Biochemist: The target is a HIT domain-containing protein: MDCLFCKIINGEVPAQVVYEDKSVLAFLDLFPSNPGHVLVVPKKHCENLLDASGEDLRSLISVIPKIATAALKSVECEGFNLAVNNGQVAGQVIPHLHFHIVPRIEGDGHELFHGTRAKVEDLEEIKEKLRRNLSA

The starting design is an 81-residue minibinder: MSEKVKKIKERLNKAGEKSPRIKYVAEVVSDITDEGELLYALFYLSALFAAGLIKEPPYAGKFTPEEKKLMEEVIEELENQ

Predicted structure:
């Protein structure tokens, strides 16, 4: 297996680990978007959010607030993004589920999602499709 | 800095003279002296270029087969002792 994050979890590749429990490892991103950028990963390999077990998802989300709080205090900033890229089209580089905790600083230049107003007819159509797929 | 790290960086610098993507790799790792830190960086950069997510010239695109082979070889050397 050539998964970088599995190698970090197993100690085969060193990383700056900031949190570890039975299910979760968190370490600093070597190429941070901002100071204090943390990656939070399940120890059990899965590729993205859609592949993760409910148990692993609960383990991840339960520790993320504590890690984020520590990151904000450590870099003295007031906000952060929590993000997960699922699939290459969304920018996922390493095929192992990882949450990004990115501390944010006013004027740091990072862009957020930006949308435009949708037509009501298009929204109704998508709503109907989504309801069908969620009940399937 | 170990002799292994020096030789790998020299190999990357030389290949980077003819490859913009390997030149980028060489530049990113130019100040890394620790073997473990270098291994992390090379794994990540290999995955980054394999995915083809960099769009800015001259770095845009995926590694060529020759570039990919070079990266696999230097990573393997770092992993093996």
């Amino acid at each position: 297996m050539d998964c970088l994050f599995c190698k970090i979890i197993n100690g085969e590749v060193p990383a700056q680990v900031v949190y570890e429990d039975k299910s979760v490892l968190a370490f600093l991103d070597l190429f941070p978007s901002n100071p204090g950028h943390v990656l939070v990963v399940p120890k059990k390999h899965c590729e993205n959010l859609l592949d993760a077990s409910g148990e692993d998802l609960r383990s991840l989300i339960s520790v993320i607030p504590k890690i984020a709080t520590a990151a904000l205090k450590s870099v003295e900033c007031e906000g952060f993004n929590l993000a997960v890229n699922n699939g290459q089209v969304a920018g996922q580089v390493i095929p192992h589920l990882h949450f990004h905790i990115v501390p944010r600083i006013e004027g740091d230049g990072h862009e957020l999602f930006h949308g435009t107003r949708a037509k009501v007819e298009d929204l109704e159509e998508i709503k109907e499709k989504l309801r069908r797929n969620l009940s399937a | 800095m170990s002799e292994k790290v020096k030789k790998i960086k020299e190999r990357l610098n030389k290949a980077g003279e003819k490859s913009p993507r390997i030149k980028y790799v060489a530049e990113v790792v130019s100040d890394i002296t620790d073997e473990g830190e270098l291994l992390y960086a090379l794994f990540y950069l290999s995955a980054l270029f394999a995915a083809g997510l960099i769009k800015e010239p001259p770095y845009a695109g995926k590694f060529t087969p020759e570039e990919k082979k070079l990266m696999e070889e230097v990573i393997e050397e770092l992993e093996n002792q």

Where do they meet?

Structural biologist: The binder's third helix lies against a largely hydrophobic surface. Its Tyr40 sits among target Leu4, Ile8, Val13, Ala15 and Leu30, while its Tyr44 meets target Phe31, Val93 and Ile94. From the fourth helix, binder Glu79 forms a salt bridge with target Lys7. All the structures and binding outcomes here are computed predictions, not measurements.

Biochemist: With G36D, does the binder become less sticky toward the target?

Structural biologist: No, it is predicted to be about equally sticky. Binder Gly36, in the third helix, grazes target Val13 and Pro14. With aspartate, the binder adopts a different pose and that position brushes target Val93. The starting design remains the parent sequence, the best so far, on which each round builds.

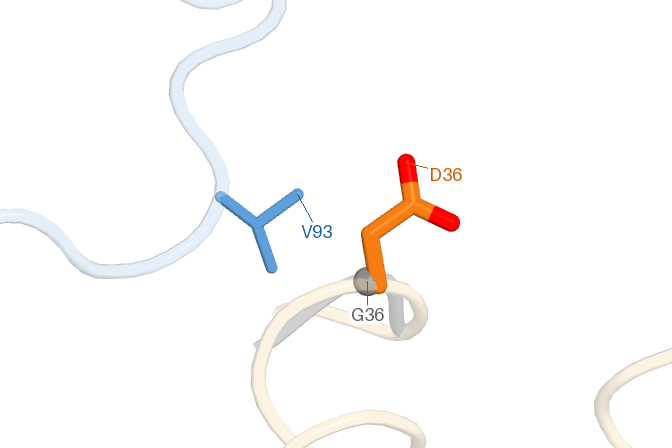
G36D near target Val93, with the old binder laid onto the new pose, the old side chain gray, the new one orange and target residues blue. Throughout, dashed lines are the polar contacts of just the one model drawn; the text counts only contacts that most of the models share.

Biochemist: True or false: relative to the parent sequence, A41Q+F43M would favor binding.

Structural biologist: False; predicted binding is far worse. In the parent, binder Ala41 rests against target Phe31, and binder Phe43 against target Leu4, Lys7 and Val13. The variant cannot be placed reliably, and neither mutation can be blamed alone.

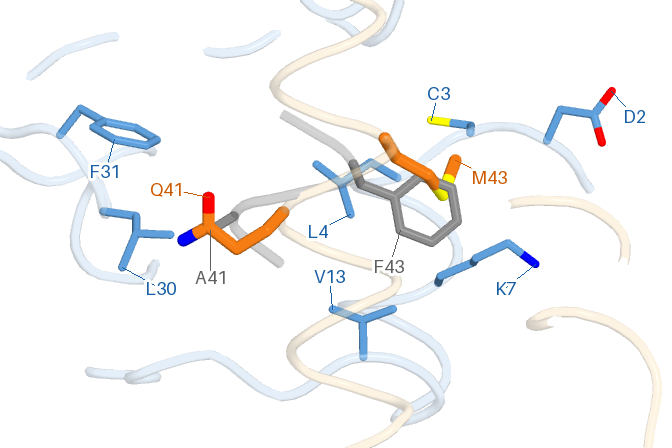
A41Q+F43M, with target residues including Leu4, Lys7, Val13 and Phe31.

Biochemist: Where does V28S+Y44E land relative to the parent sequence?

Structural biologist: Far below it in the predictions. Binder Val28, in the second helix, shares target Phe31 with binder Tyr44. No dependable pose emerges after the swap, plausibly because serine and charged glutamate together cover this greasy patch poorly.

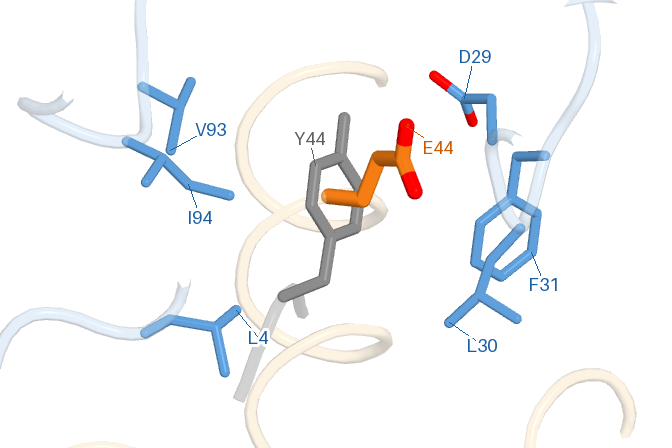
Y44E, with target residues including Phe31, Val93 and Ile94.

Biochemist: Does Y44S alone make the binder less sticky?

Structural biologist: Yes, much less, as modelled. The ring spanning target Phe31, Val93 and Ile94 is gone, and the pose becomes uncertain. This round isolates position 44, where a large hydrophobic face appears to matter.

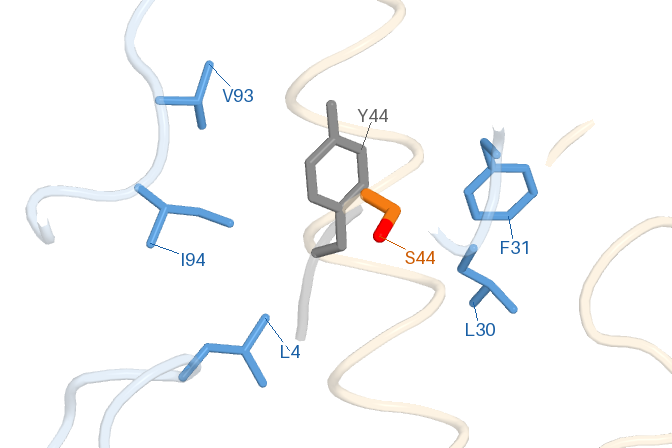
Y44S, with target Leu4, Leu30, Phe31, Val93 and Ile94.

Biochemist: True or false: V28M would favor binding.

Structural biologist: False; predicted binding is essentially unaffected. Methionine leans on target Phe31 as valine does, so the extra length seems to add little. The parent sequence stays.

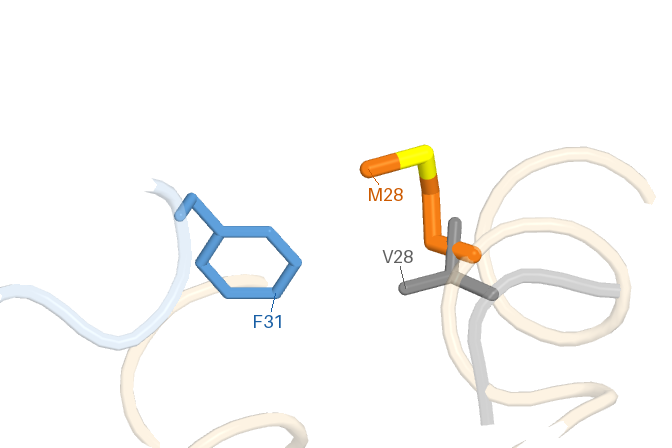
V28M beside target Phe31.

Biochemist: Where does L45S+L53F land?

Structural biologist: Below the parent in predicted binding. Leu53, in a binder loop, touches target Gly91 and Val93, and phenylalanine adds target Gln88 and Gln92. Binder position 45 has no steady target contact either way, so contacts don't explain the decline. Serine might weaken the third helix.

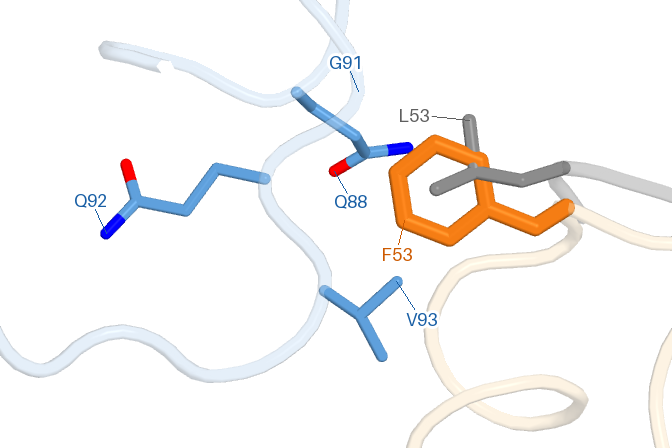
L53F, with target Gln88, Gly91, Gln92 and Val93.

Biochemist: Is the binder less sticky with G36M+Y40I?

Structural biologist: Yes, it is predicted to be less sticky, and it has no trustworthy pose. Isoleucine may fail to fill tyrosine's place around target Leu4, Ile8 and Leu30, though added bulk at binder position 36 could also contribute.

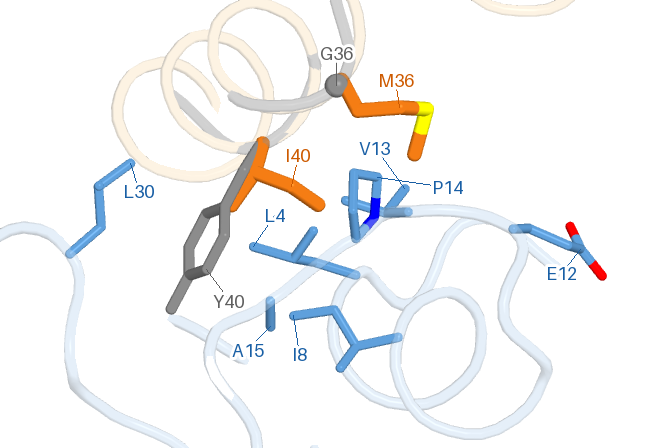
G36M+Y40I laid onto the earlier design's pose, with target residues including Leu4, Ile8, Val13, Pro14 and Leu30.

Biochemist: True or false: E37F would favor binding.

Structural biologist: True, according to the prediction. Glu37, in the binder's third helix, only skims target Leu30, whereas phenylalanine lies along the target loop at Pro14, Ala15 and Gln16. Binder Leu45 also gains contact with target Phe31. An aromatic face probably suits the nonpolar proline and alanine. E37F joins the parent sequence.

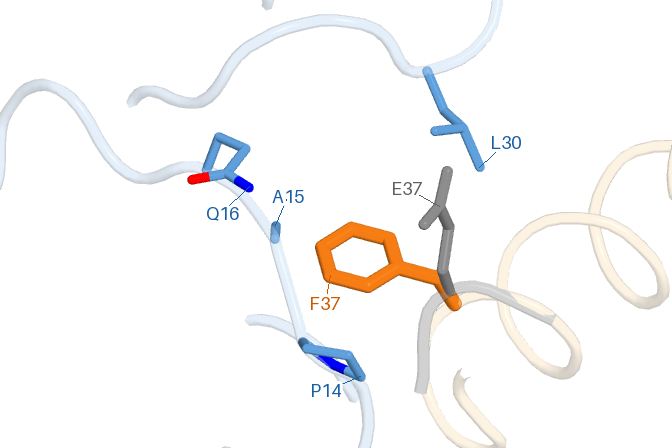
E37F, with target Pro14, Ala15, Gln16 and Leu30.

Biochemist: Where does F43R+L53G land against this new parent?

Structural biologist: Far below it, as computed. The pose shifts: binder position 43 leaves target Leu4 and Lys7 for Phe31, and binder position 53 lets go of target Gly91. Other losses include the salt bridge to target Lys7. Arginine may be repelled by that lysine, but glycine could also loosen the binder's loop.

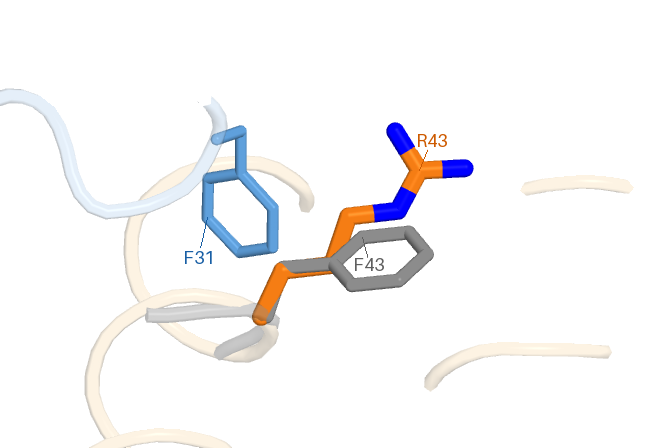
F43R near target Phe31, with the old binder laid onto the new pose.

Biochemist: Does D34S+S46K make the binder less sticky?

Structural biologist: No, it is predicted to become stickier, and both mutations carry forward. Asp34, in a binder loop, grazes target Pro14, but neither the new serine nor binder Lys46, in the third helix, touches the target steadily. Binder Phe43 gains target Asp2. The contacts offer no clear explanation.

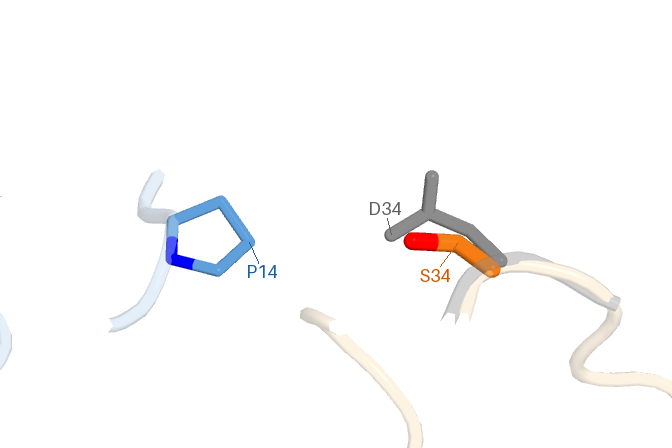
D34S, with target Pro14.

Biochemist: True or false: F37M+K68E would favor binding.

Structural biologist: False; it is expected to strongly disfavor binding. Binder Met37 meets target Leu30 instead of the Pro14 to Gln16 loop, and binder Ala41 and Phe43 lose target Phe31 and Asp2, respectively. Losing the ring is a plausible cause, although the charge reversal in the fourth helix, without steady target contact, may matter too.

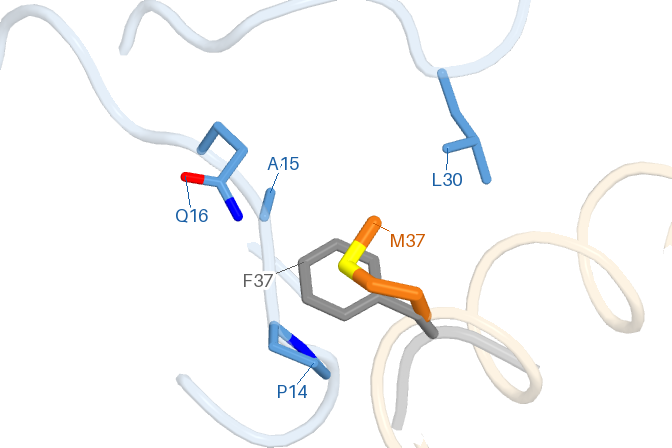
F37M, with target Pro14, Ala15, Gln16 and Leu30.

Biochemist: Where does A47G land?

Structural biologist: Below the parent sequence, by prediction. Binder Ala47 lightly touches target Val93 and Ile94; glycine brushes only Val93. Binder Phe37 also loses target Gln16, and binder Leu48 loses target Val93. Glycine's flexibility may unsettle the helix carrying them all.

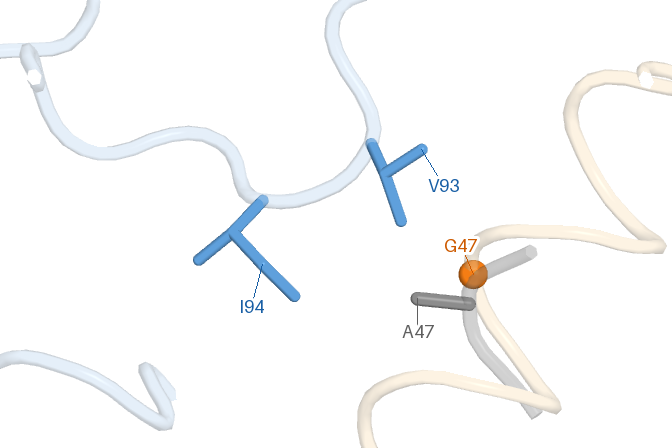
A47G, with target Val93 and Ile94.

Biochemist: With Y40T, does the binder become less sticky?

Structural biologist: Yes, by a large predicted margin. Threonine keeps target Leu30 and hydrogen-bonds to the backbone of target Pro14, but gives up target Leu4, Ile8 and Val13. Contacts elsewhere with target Asp2, Gln88 and Gly91 also go. The hydrogen bond apparently cannot repay the lost packing.

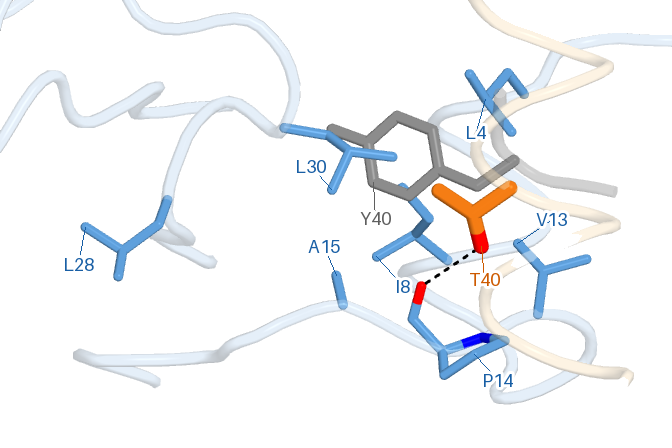
Y40T, with target residues including Leu4, Ile8, Val13, Pro14 and Leu30.

Biochemist: True or false: A47L+L53Q would favor binding.

Structural biologist: False; computed binding is about the same, so neither is kept. Binder Leu47 only skims target Val93 and Ile94, like alanine. Binder Gln53 trades packing against target Gly91 for glancing contacts, and binder Ala51 loses target Gln88. This edge seems fairly tolerant.

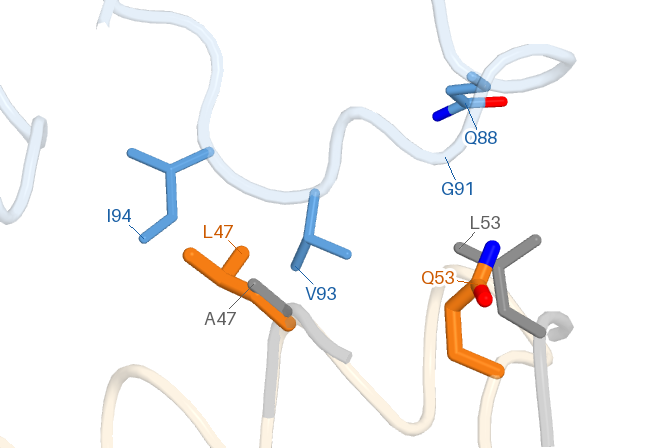
A47L+L53Q, with target Gln88, Gly91, Val93 and Ile94.

Biochemist: Where does Y40M+A41Y land?

Structural biologist: Far below the parent, as modelled. Binder Met40 keeps target Val13 and Leu30 but loses Leu4 and Ile8. Binder Tyr41 adds target Leu30 and binder Tyr44 gains target Leu4 and Leu30, yet binder Phe37 slips off target Ala15 and Gln16. The rearranged packing seems a poor substitute, whichever mutation drives it.

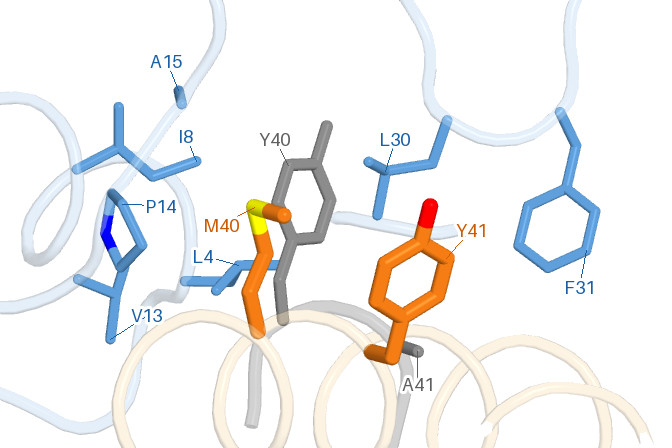
Y40M+A41Y, with target residues including Leu4, Ile8, Val13, Leu30 and Phe31.

Biochemist: Is the F37M+Y40L variant less sticky?

Structural biologist: Yes, far less in the prediction, with no convincing pose. The rings facing the target's Pro14 loop and its Leu4 and Ile8 patch are both removed, suggesting that hydrophobicity without the matching shape is insufficient.

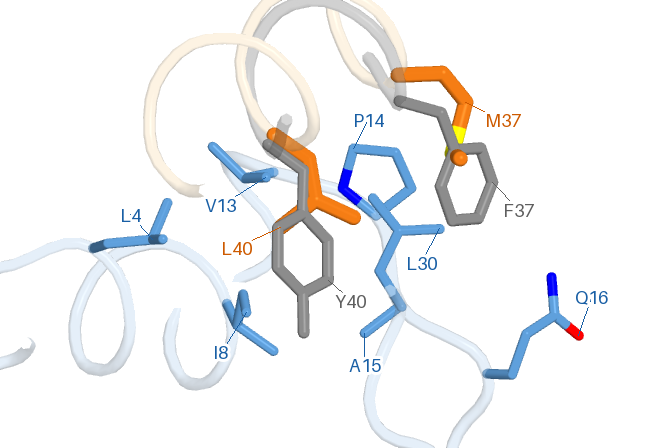
F37M+Y40L, with target residues including Leu4, Ile8, Pro14, Gln16 and Leu30.

Biochemist: True or false: V28T+F43T would favor binding.

Structural biologist: False; predicted binding hardly changes, and the parent stays. Binder Thr28 still meets target Phe31, while binder Thr43 keeps target Leu4 but drops Asp2 and Lys7. A ring at position 43 looks dispensable, at least in this pairing.

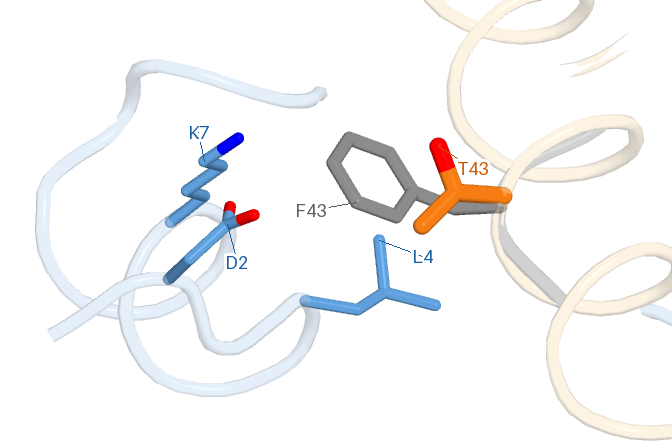
F43T, with target Asp2, Leu4 and Lys7.

Biochemist: Where does Y40W land?

Structural biologist: Far below the parent in predicted binding. Tryptophan keeps target Leu4, Ile8 and Leu30 and reaches Ala15 and Phe27, but loses Val13. Binder Phe37 and Phe43 lose target Gln16 and Lys7, respectively. The larger ring may nudge its neighbors out of place.

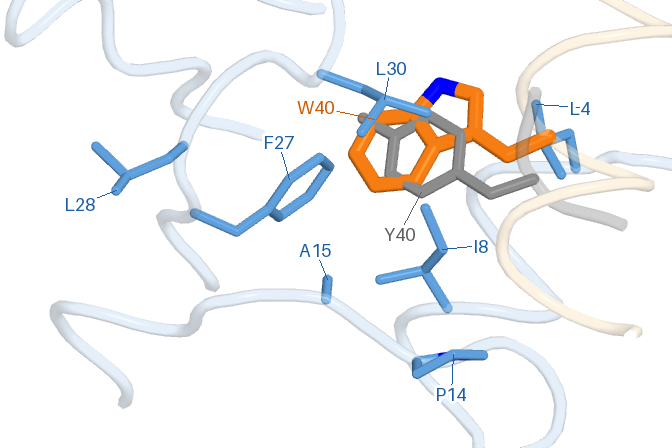
Y40W, with target residues including Leu4, Ile8, Ala15, Phe27 and Leu30.

Biochemist: Does V28N+A51V make the binder less sticky?

Structural biologist: No, it is predicted to be stickier, and both mutations are kept. Binder position 28 still meets target Phe31, and position 51, in the third helix, still meets target Gln88, while binder Phe43 loses target Asp2. Valine may fit more snugly, but the contacts don't explain the gain or assign credit.

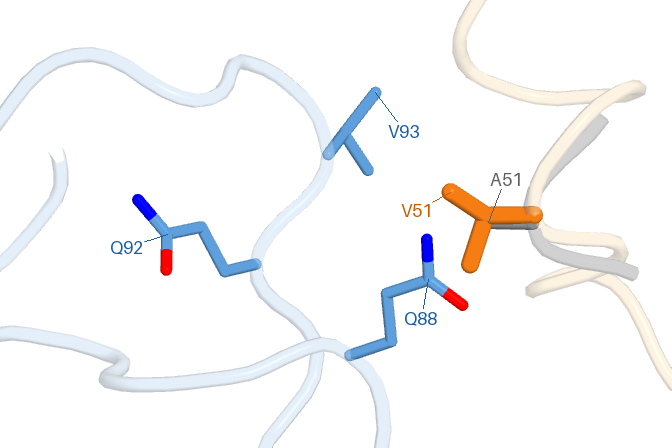
A51V, with target Gln88, Gln92 and Val93.

Biochemist: Which design is best overall?

Structural biologist: The one carrying V28N+D34S+E37F+S46K+A51V, with a confidently modelled interface and far better predicted binding than the start: MSEKVKKIKERLNKAGEKSPRIKYVAENVSDITSEGFLLYALFYLKALFAVGLIKEPPYAGKFTPEEKKLMEEVIEELENQ

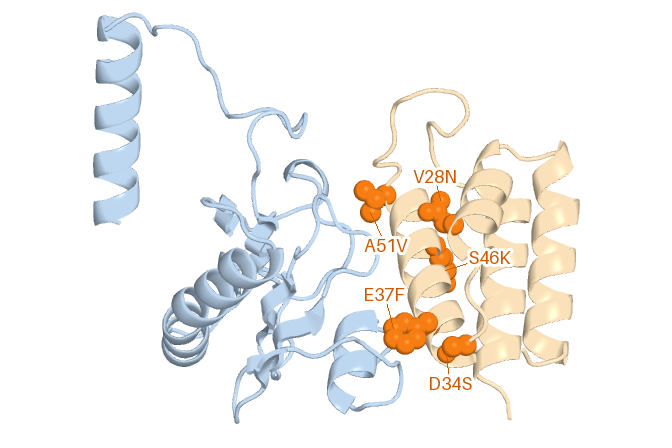
The whole final complex, with the target pale blue, the binder pale orange and side chains that differ from the start as orange spheres.

Biochemist: So what does this target want from a binder?

Structural biologist: The predictions favor a helix presenting well-fitted aromatic rings: Phe37 along target Pro14 to Gln16, Tyr40 among target Leu4, Ile8, Val13 and Leu30, and Tyr44 across target Phe31, Val93 and Ile94. Binder position 40 looks especially selective, since every variant replacing its tyrosine fares worse, even with tryptophan.

Around that core, the favored binder keeps a small Ala41, nonpolar Leu39, Leu45 and Leu48, and Glu79 paired with target Lys7. Binder position 28 accepts polar or nonpolar side chains, and position 43 can take threonine alongside Thr28. The binder's Ser34 with Lys46, and Asn28 with Val51, are supported only as pairs.

The predictions argue against small or charged replacements for binder Tyr44, against glycine at position 47 of the contact helix and, less certainly, against arginine at position 43. They also disfavor trading the core's packing for new contacts elsewhere.